Designing a nanobody against a DUF3253 domain protein

An aspartate stands on a helix of our target, and the nanobody's CDR2 loop gathers around it with hydrogen bonds. The target is a DUF3253 domain-containing protein from Methylovirgula sp. 4M-Z18. Every structure and binding effect we discuss is inferred by computation, and none has been observed.

Here is the target: MDDILIAMCADVGAEKTIDPIAAAKAAGEARGGDELAWRSLLTEVRQTAVGLARQGKLVIYRKGKPADPDDFRGVYRIGLPRSE

And here is the starting nanobody: QVQLAESGGGLVQAGGSLRLSCAASGRTSNIIAMGWFRQAPGKERDFVAGILSRSGITYYADSVKGRFTITRDNYKNTLYLQMDSLKPEDTAVYYCKGLVLDWDPEESYDVWGQGTLVTVSS

A model of the two together, with the target as the first chain:
């Protein structure tokens, strides 16, 4: 899970983010699942994104701004750390 | 918009080889991943192989590892699936899929081709 989230965020670049559904689809595919397998992976995606954000490798974004990986709720996106 | 068109399907004997192509057109720079799925009659579309657009990291379903190779020519915006050591169980309609990242608001969605039939006879 970690590697694919990092690779996807790197692929879109630091000025863009990905949504958790896109990450779950890619992860489900990497595990050999069908086109609906992503539906069961959303909790794992969130947990993985939080872990990577705690390590400083990715950032949780809400409403276009970095969020505290230990204290956020609702709609979020995942991206690379940005300068400043 | 992104449009995908598959080609290269056909009838092949077991143990044979076939190469599928998927031409992408439109806003192809928005495609962040591509892949192949296949659907046998009465089944869901099953994942076959995928590739990330910039890094080129590939991943495969266990049933095709070592037999199928996914590649992408970013210059031609064309995805390929080289299928070797084909088995009757590989018989399906093969679909090309693109994961497209829209920008503003940033949202992702799937784009599918119309499919190409591969029949592997014993």
């Amino acid at each position: 899970m970690d590697d694919i989230l990092i690779a996807m965020c790197a692929d879109v670049g630091a000025e863009k983010t990905i949504d958790p559904i896109a990450a779950a689809k890619a992860a489900g595919e990497a595990r050999g699942g069908d086109e609906l397998a992503w539906r069961s992976l959303l909790t794992e995606v969130r947990q993985t994104a939080v872990g990577l954000a705690r390590q400083g490798k990715l950032v949780i974004y809400r409403k276009g701004k970095p969020a505290d990986p230990d204290d956020f709720r609702g709609v979020y996106r995942i991206g690379l750390p940005r300068s400043e | 918009q992104v449009q995908l068109a598959e080609s290269g399907g056909g009838l092949v004997q077991a143990g044979g080889s076939l190469r599928l192509s998927c031409a992408a057109s439109g806003r192809t720079s928005n495609i962040i991943a591509m892949g192949w799925f296949r659907q046998a009659p009465g089944k869901e579309r099953d994942f076959v192989a995928g590739i990330l657009s910039r890094s080129g990291i590939t991943y495969y379903a266990d049933s095709v590892k070592g037999r199928f190779t996914i590649t992408r020519d970013n210059y031609k915006n064309t995805l390929y699936l080289q299928m070797d050591s084909l088995k009757p169980e590989d018989t399906a309609v093969y679909y090309c899929k693109g994961l497209v990242l829209d920008w503003d608001p940033e949202e992702s969605y799937d784009v599918w081709g119309q499919g190409t039939l591969v029949t592997v006879s014993s």

Numbering runs sequentially along each chain, with no antibody scheme. That aspartate is target D11. Elsewhere, the binder's CDR3 meets target D19, A22, K25 and E29, while its framework lies against target E29 and E35. Each variant makes one substitution in the current lead, initially the starting nanobody, and replaces it only if predicted to be better. Residues belong to the binder unless I call them the target's.

1. We begin in CDR3 with L101→W, and predicted affinity falls sharply. The leucine only grazes target V12, T17 and R77, and the tryptophan variant cannot be placed with confidence. The large ring may not fit here, but we have no reliable contacts to check.

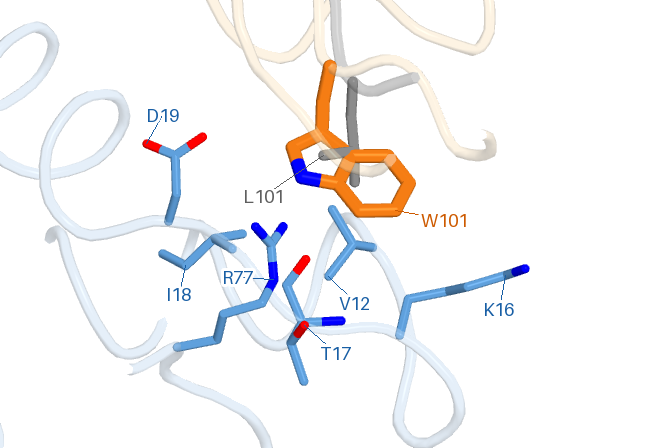
L101→W near target V12, T17 and R77, with the old side chain gray, the new one orange and target residues blue. Dashes in these pictures mark polar contacts in a single prediction; the text follows the consensus of the predictions, so the two can differ.

2. S53→G, in CDR2, leaves predicted affinity about level and is not kept. The serine's backbone hydrogen bond to target D11 disappears, as do those from S55, and L52 stops packing against target A7. R54 gains a salt bridge to target D11, which may help compensate.

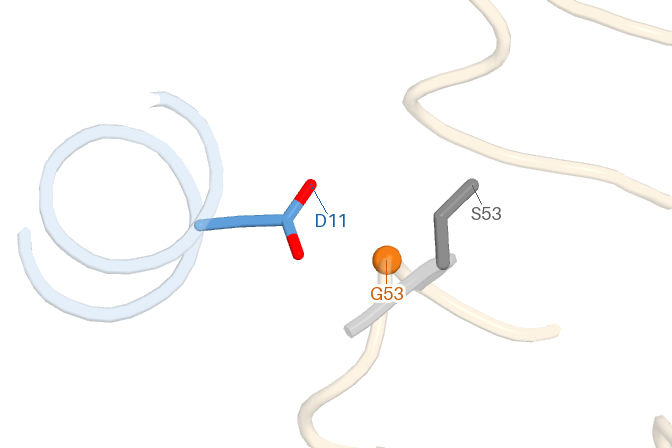
S53→G beside target D11.

3. With L52→V next door, we expect a much weaker binder. Leucine rests on target A7 and M8, a hydrophobic patch on the helix, whereas valine yields no trustworthy pose. The shorter side chain plausibly fails to reach that patch.

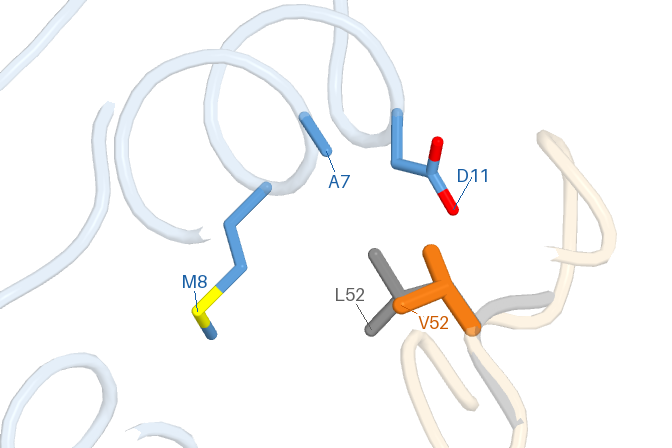
L52→V near target A7, M8 and D11, with the variant laid onto the earlier design's pose.

4. S53→P gives a better predicted binder, which becomes the current lead. Proline gives up the backbone hydrogen bond to target D11 and makes only slight contact, so the contacts do not explain the gain. Glycine loses that same bond without benefit, which suggests that proline helps by stiffening the loop.

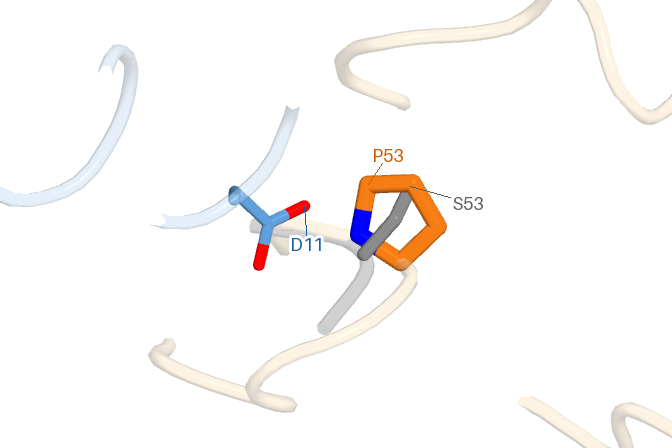
S53→P beside target D11.

5. In CDR1, A33→T raises predicted affinity, and we carry it forward with P53. Alanine has no lasting contact, while threonine just reaches target M8 and E29. R54 also gains a hydrogen bond to the backbone of target V12. A little extra bulk may help seat the neighbouring CDR2.

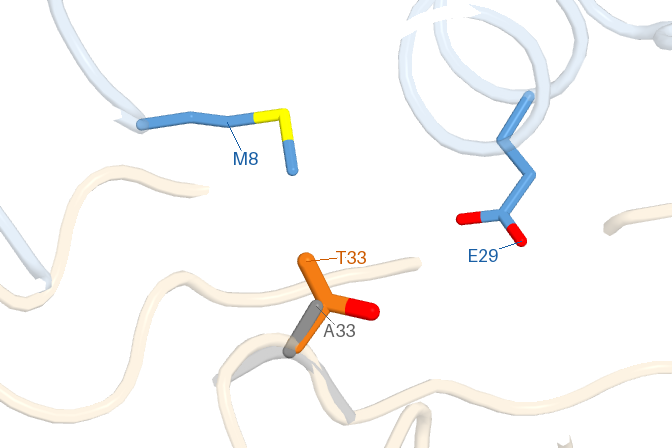
A33→T near target M8 and E29.

6. L99→F, in CDR3, is predicted to be very harmful. Leucine lies against the small target residue A22, and with phenylalanine the complex has no dependable arrangement. A rigid ring may be too much for this space.

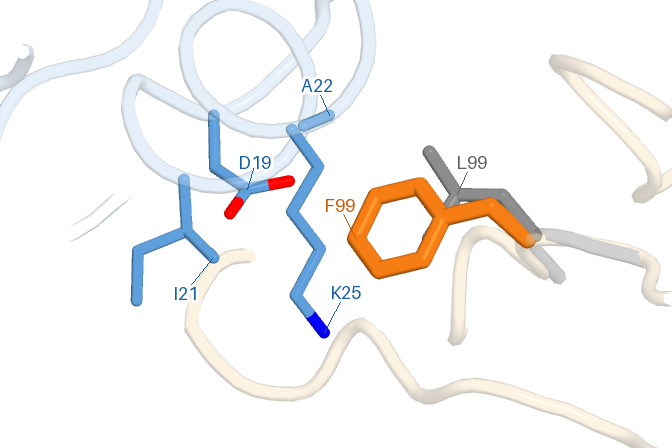
L99→F among target D19, I21, A22 and K25.

7. Further along CDR3, P105→G is expected to make a stronger binder, and it joins P53 and T33 in the current lead. Proline makes no steady contact, and glycine merely brushes target R77. The neighbouring D104, however, now packs against target K16 and hydrogen-bonds to target T17, including its backbone. Freeing the loop probably lets D104 settle there.

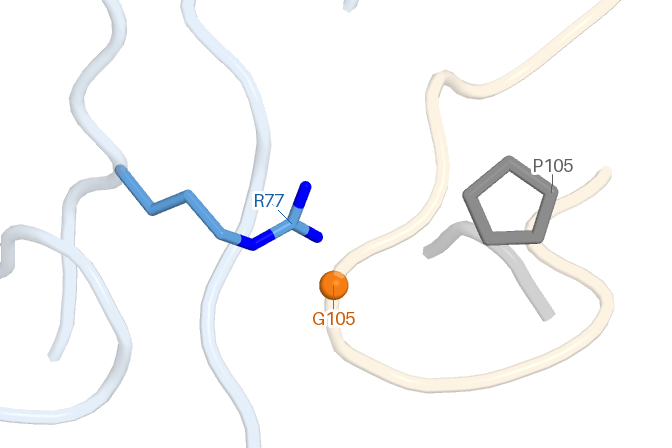
P105→G near target R77, with the old binder laid onto the new pose.

8. L101→M is predicted to be harmless, but no improvement, so leucine stays. Methionine lightly touches target T17 and R77, as leucine does, and also target K16. Target R77 trades its salt bridge with D104 for a hydrogen bond to the G105 backbone. A flexible hydrophobic side chain of similar size seems acceptable.

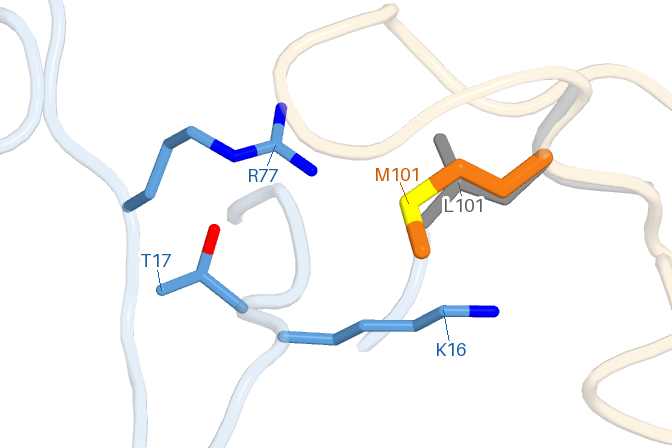
L101→M near target K16, T17 and R77.

9. Predicted affinity drops steeply with D110→N, in CDR3. The aspartate packs against target K25 and forms a salt bridge with it; asparagine does neither and only skims target E35. Framework E44 also loses its packing on target D34 and L36. Since the two side chains are nearly the same shape, the charge is probably what matters.

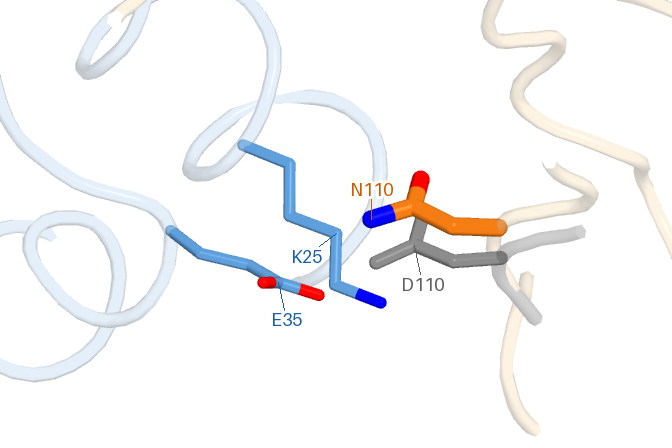
D110→N with target K25 and E35.

10. L101→E makes a far poorer predicted binder. In place of leucine's light contacts, glutamate forms a salt bridge with target R77, but it also sits near the negative target D19. D104 loses its packing on target K16 and its bond to the target T17 backbone. Repulsion and a disturbed loop seem to outweigh the new ion pair.

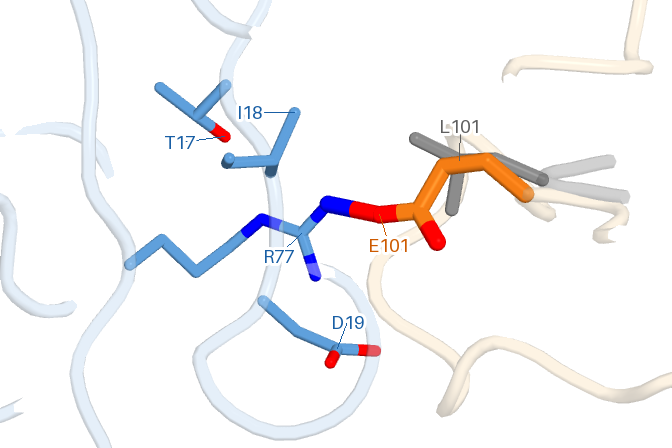
L101→E among target T17, D19 and R77.

11. Back in CDR2, Y59→D lowers predicted affinity greatly. Tyrosine hydrogen-bonds to target E29 and lies across target E29 and A30, while aspartate keeps only the A30 contact. We lose the ring and the hydrogen-bond donor, and a negative charge near that glutamate probably adds to the cost.

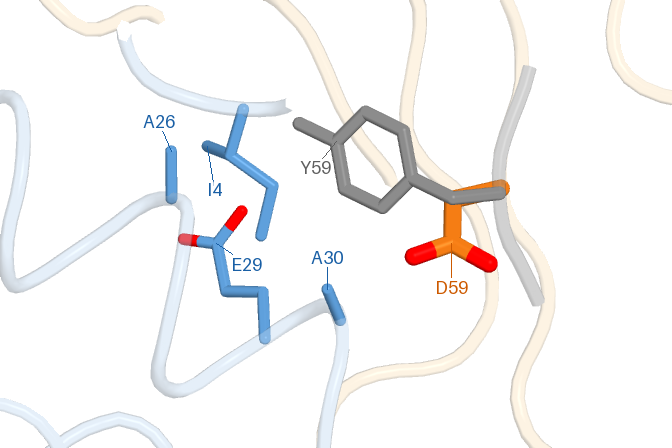
Y59→D near target E29 and A30.

12. We expect a much weaker binder from S108→N, in CDR3. Serine hydrogen-bonds to target D19 through both backbone and side chain. Asparagine keeps a side-chain bond and adds contacts with target K25 and A22, but the backbone bond goes, and E44 leaves target D34 and L36. The larger residue may shift how the binder sits.

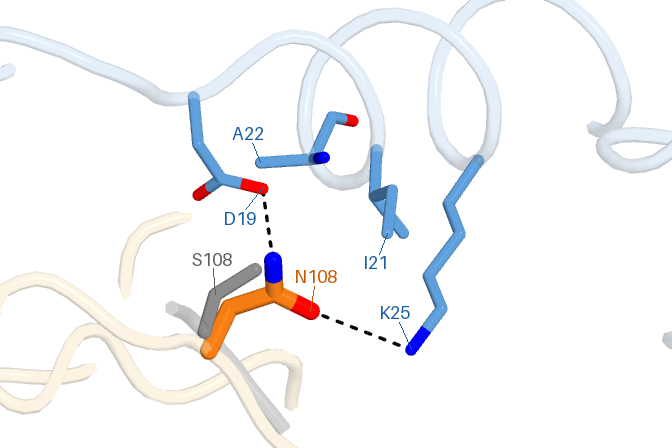
S108→N among target D19, A22 and K25.

13. Y59→H is a poorer predicted binder, though less so than the aspartate variant. Histidine too keeps target A30 and loses target E29, and L52 no longer packs against target M8. Both replacements suggest that tyrosine's reach to the glutamate is valuable.

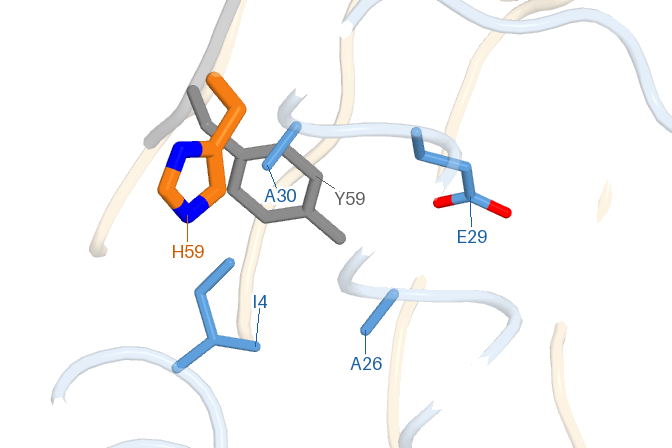
Y59→H near target E29 and A30.

14. For L99→I, the fall in predicted affinity is large. Isoleucine retains leucine's contact with target A22 and adds target K25, yet framework R45 and F47 lose backbone hydrogen bonds to target E35 and G33, respectively. Taken with the phenylalanine result, this suggests that leucine's particular shape helps the wider interface fit.

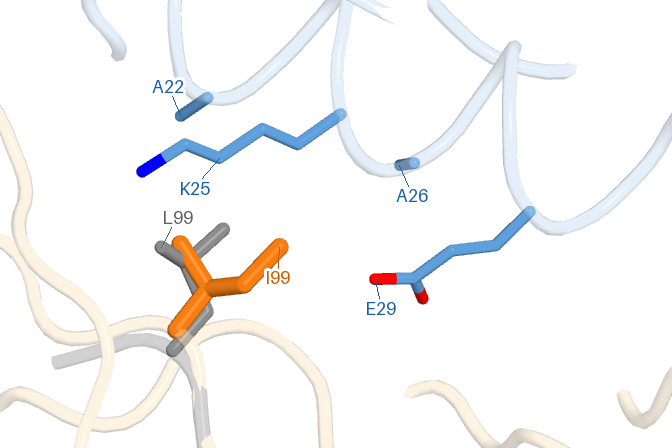
L99→I near target A22 and K25.

15. S108→R is predicted to do serious harm. Arginine forms a salt bridge with target D19 and packs along target D19, I21 and A22, but serine's hydrogen bonds are gone and the new positive charge lies near target K25. As with asparagine, added contacts apparently cannot replace serine's close fit.

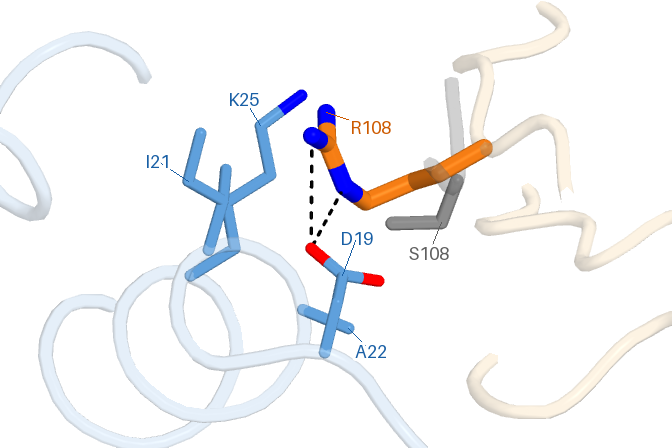
S108→R among target D19, I21, A22 and K25.

16. At the base of CDR3, K97→Y reduces predicted affinity. Lysine forms a salt bridge with target E29, whereas tyrosine makes only glancing contact with target K25 and E29. D104 also lets go of target K16 and T17. A positive partner seems to suit this glutamate.

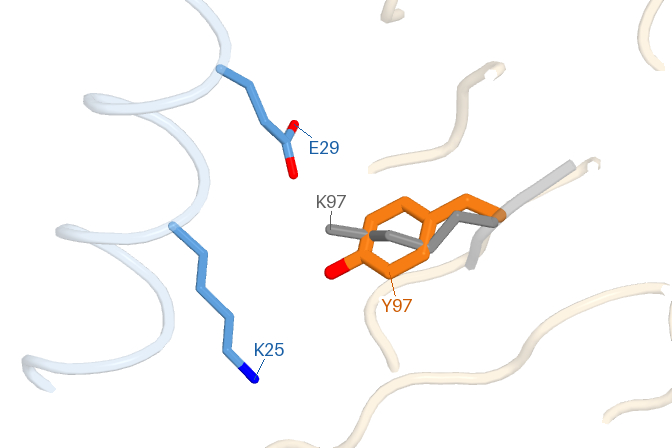
K97→Y near target K25 and E29.

17. S55→H, in CDR2, is expected to be a far weaker binder. Histidine preserves serine's hydrogen bonds to target D11 and adds packing, so the local contacts do not explain the result. More distant contacts are lost, including E44 with target L36 and D104 with target K16, perhaps because the ring nudges the binder aside.

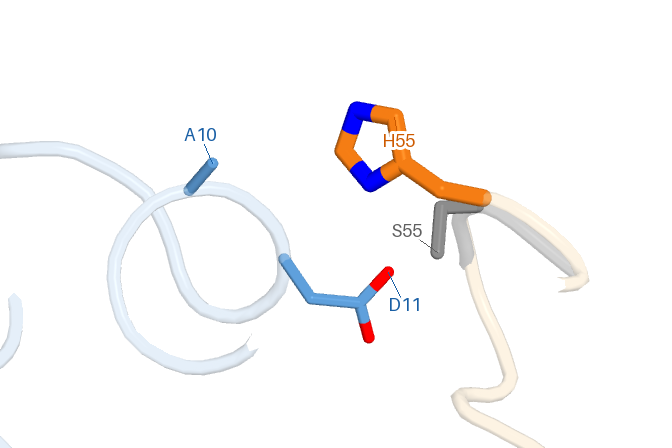
S55→H beside target A10 and D11.

18. Predicted affinity falls a long way with I57→P, also in CDR2. Isoleucine has only a faint contact with target A7 and proline has no steady one, which seems too small a change to account for this. D104 loses target K16 and T17 as well. Proline may distort the backbone here.

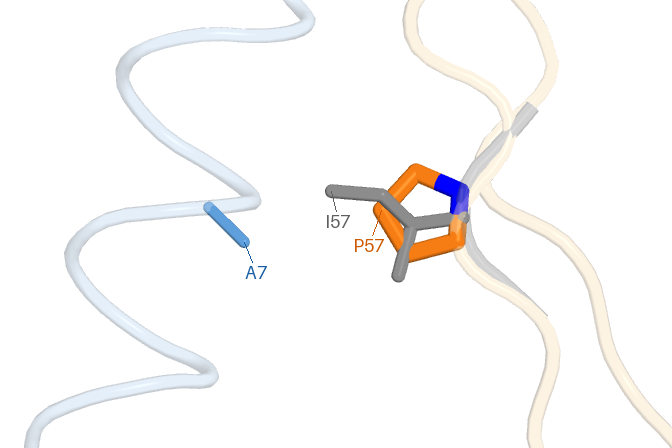
I57→P near target A7.

19. S108→A gives a much poorer predicted binder. The backbone hydrogen bond to target D19 survives, but the side-chain bond leaves with the hydroxyl, and E44 loses its packing on target D34 and L36. Alongside asparagine and arginine, this suggests that the position needs both small size and a hydroxyl.

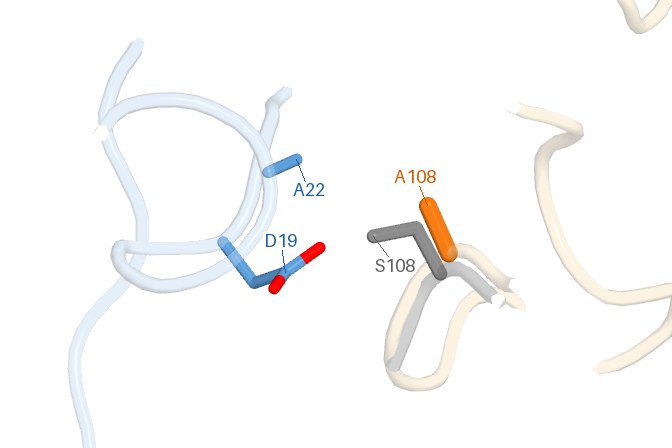
S108→A near target D19 and A22.

The best design overall comes from variant 7 and carries A33→T, S53→P and P105→G. It is predicted to bind far more strongly than the starting nanobody, with a confidently modelled interface.

Its sequence is: QVQLAESGGGLVQAGGSLRLSCAASGRTSNIITMGWFRQAPGKERDFVAGILPRSGITYYADSVKGRFTITRDNYKNTLYLQMDSLKPEDTAVYYCKGLVLDWDGEESYDVWGQGTLVTVSS

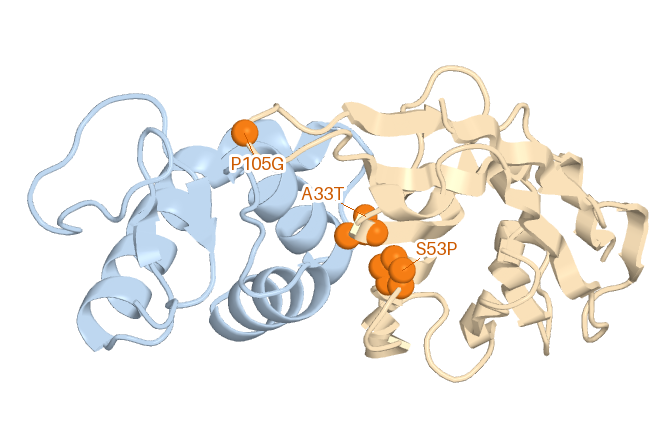
The whole final complex, with the target pale blue, the binder pale orange and side chains that differ from the start as orange spheres.

So what does this target want? The predictions favor a CDR2 that holds target D11 through R54 and a small S55, with leucine at 52 covering target A7 and M8. They favor tyrosine at 59 and lysine at 97 for target E29, a negative charge at 110 for target K25, serine at 108 for target D19, and leucine at 99 over target A22. Position 101 accepts leucine or methionine. D104 engages target K16, T17 and R77, and framework F37, R45 and W112 meet target E35, although none of these binder residues is varied here.

The predicted gains come from residues that scarcely touch the target and probably position their neighbours: threonine at 33, proline at 53 and glycine at 105. The predictions argue against large rings at 55, 99 and 101, valine at 52, isoleucine at 99, proline at 57, and acids at 59 or 101. They also warn against judging a substitution by its new contacts alone, since even an added salt bridge can accompany a much weaker predicted binder.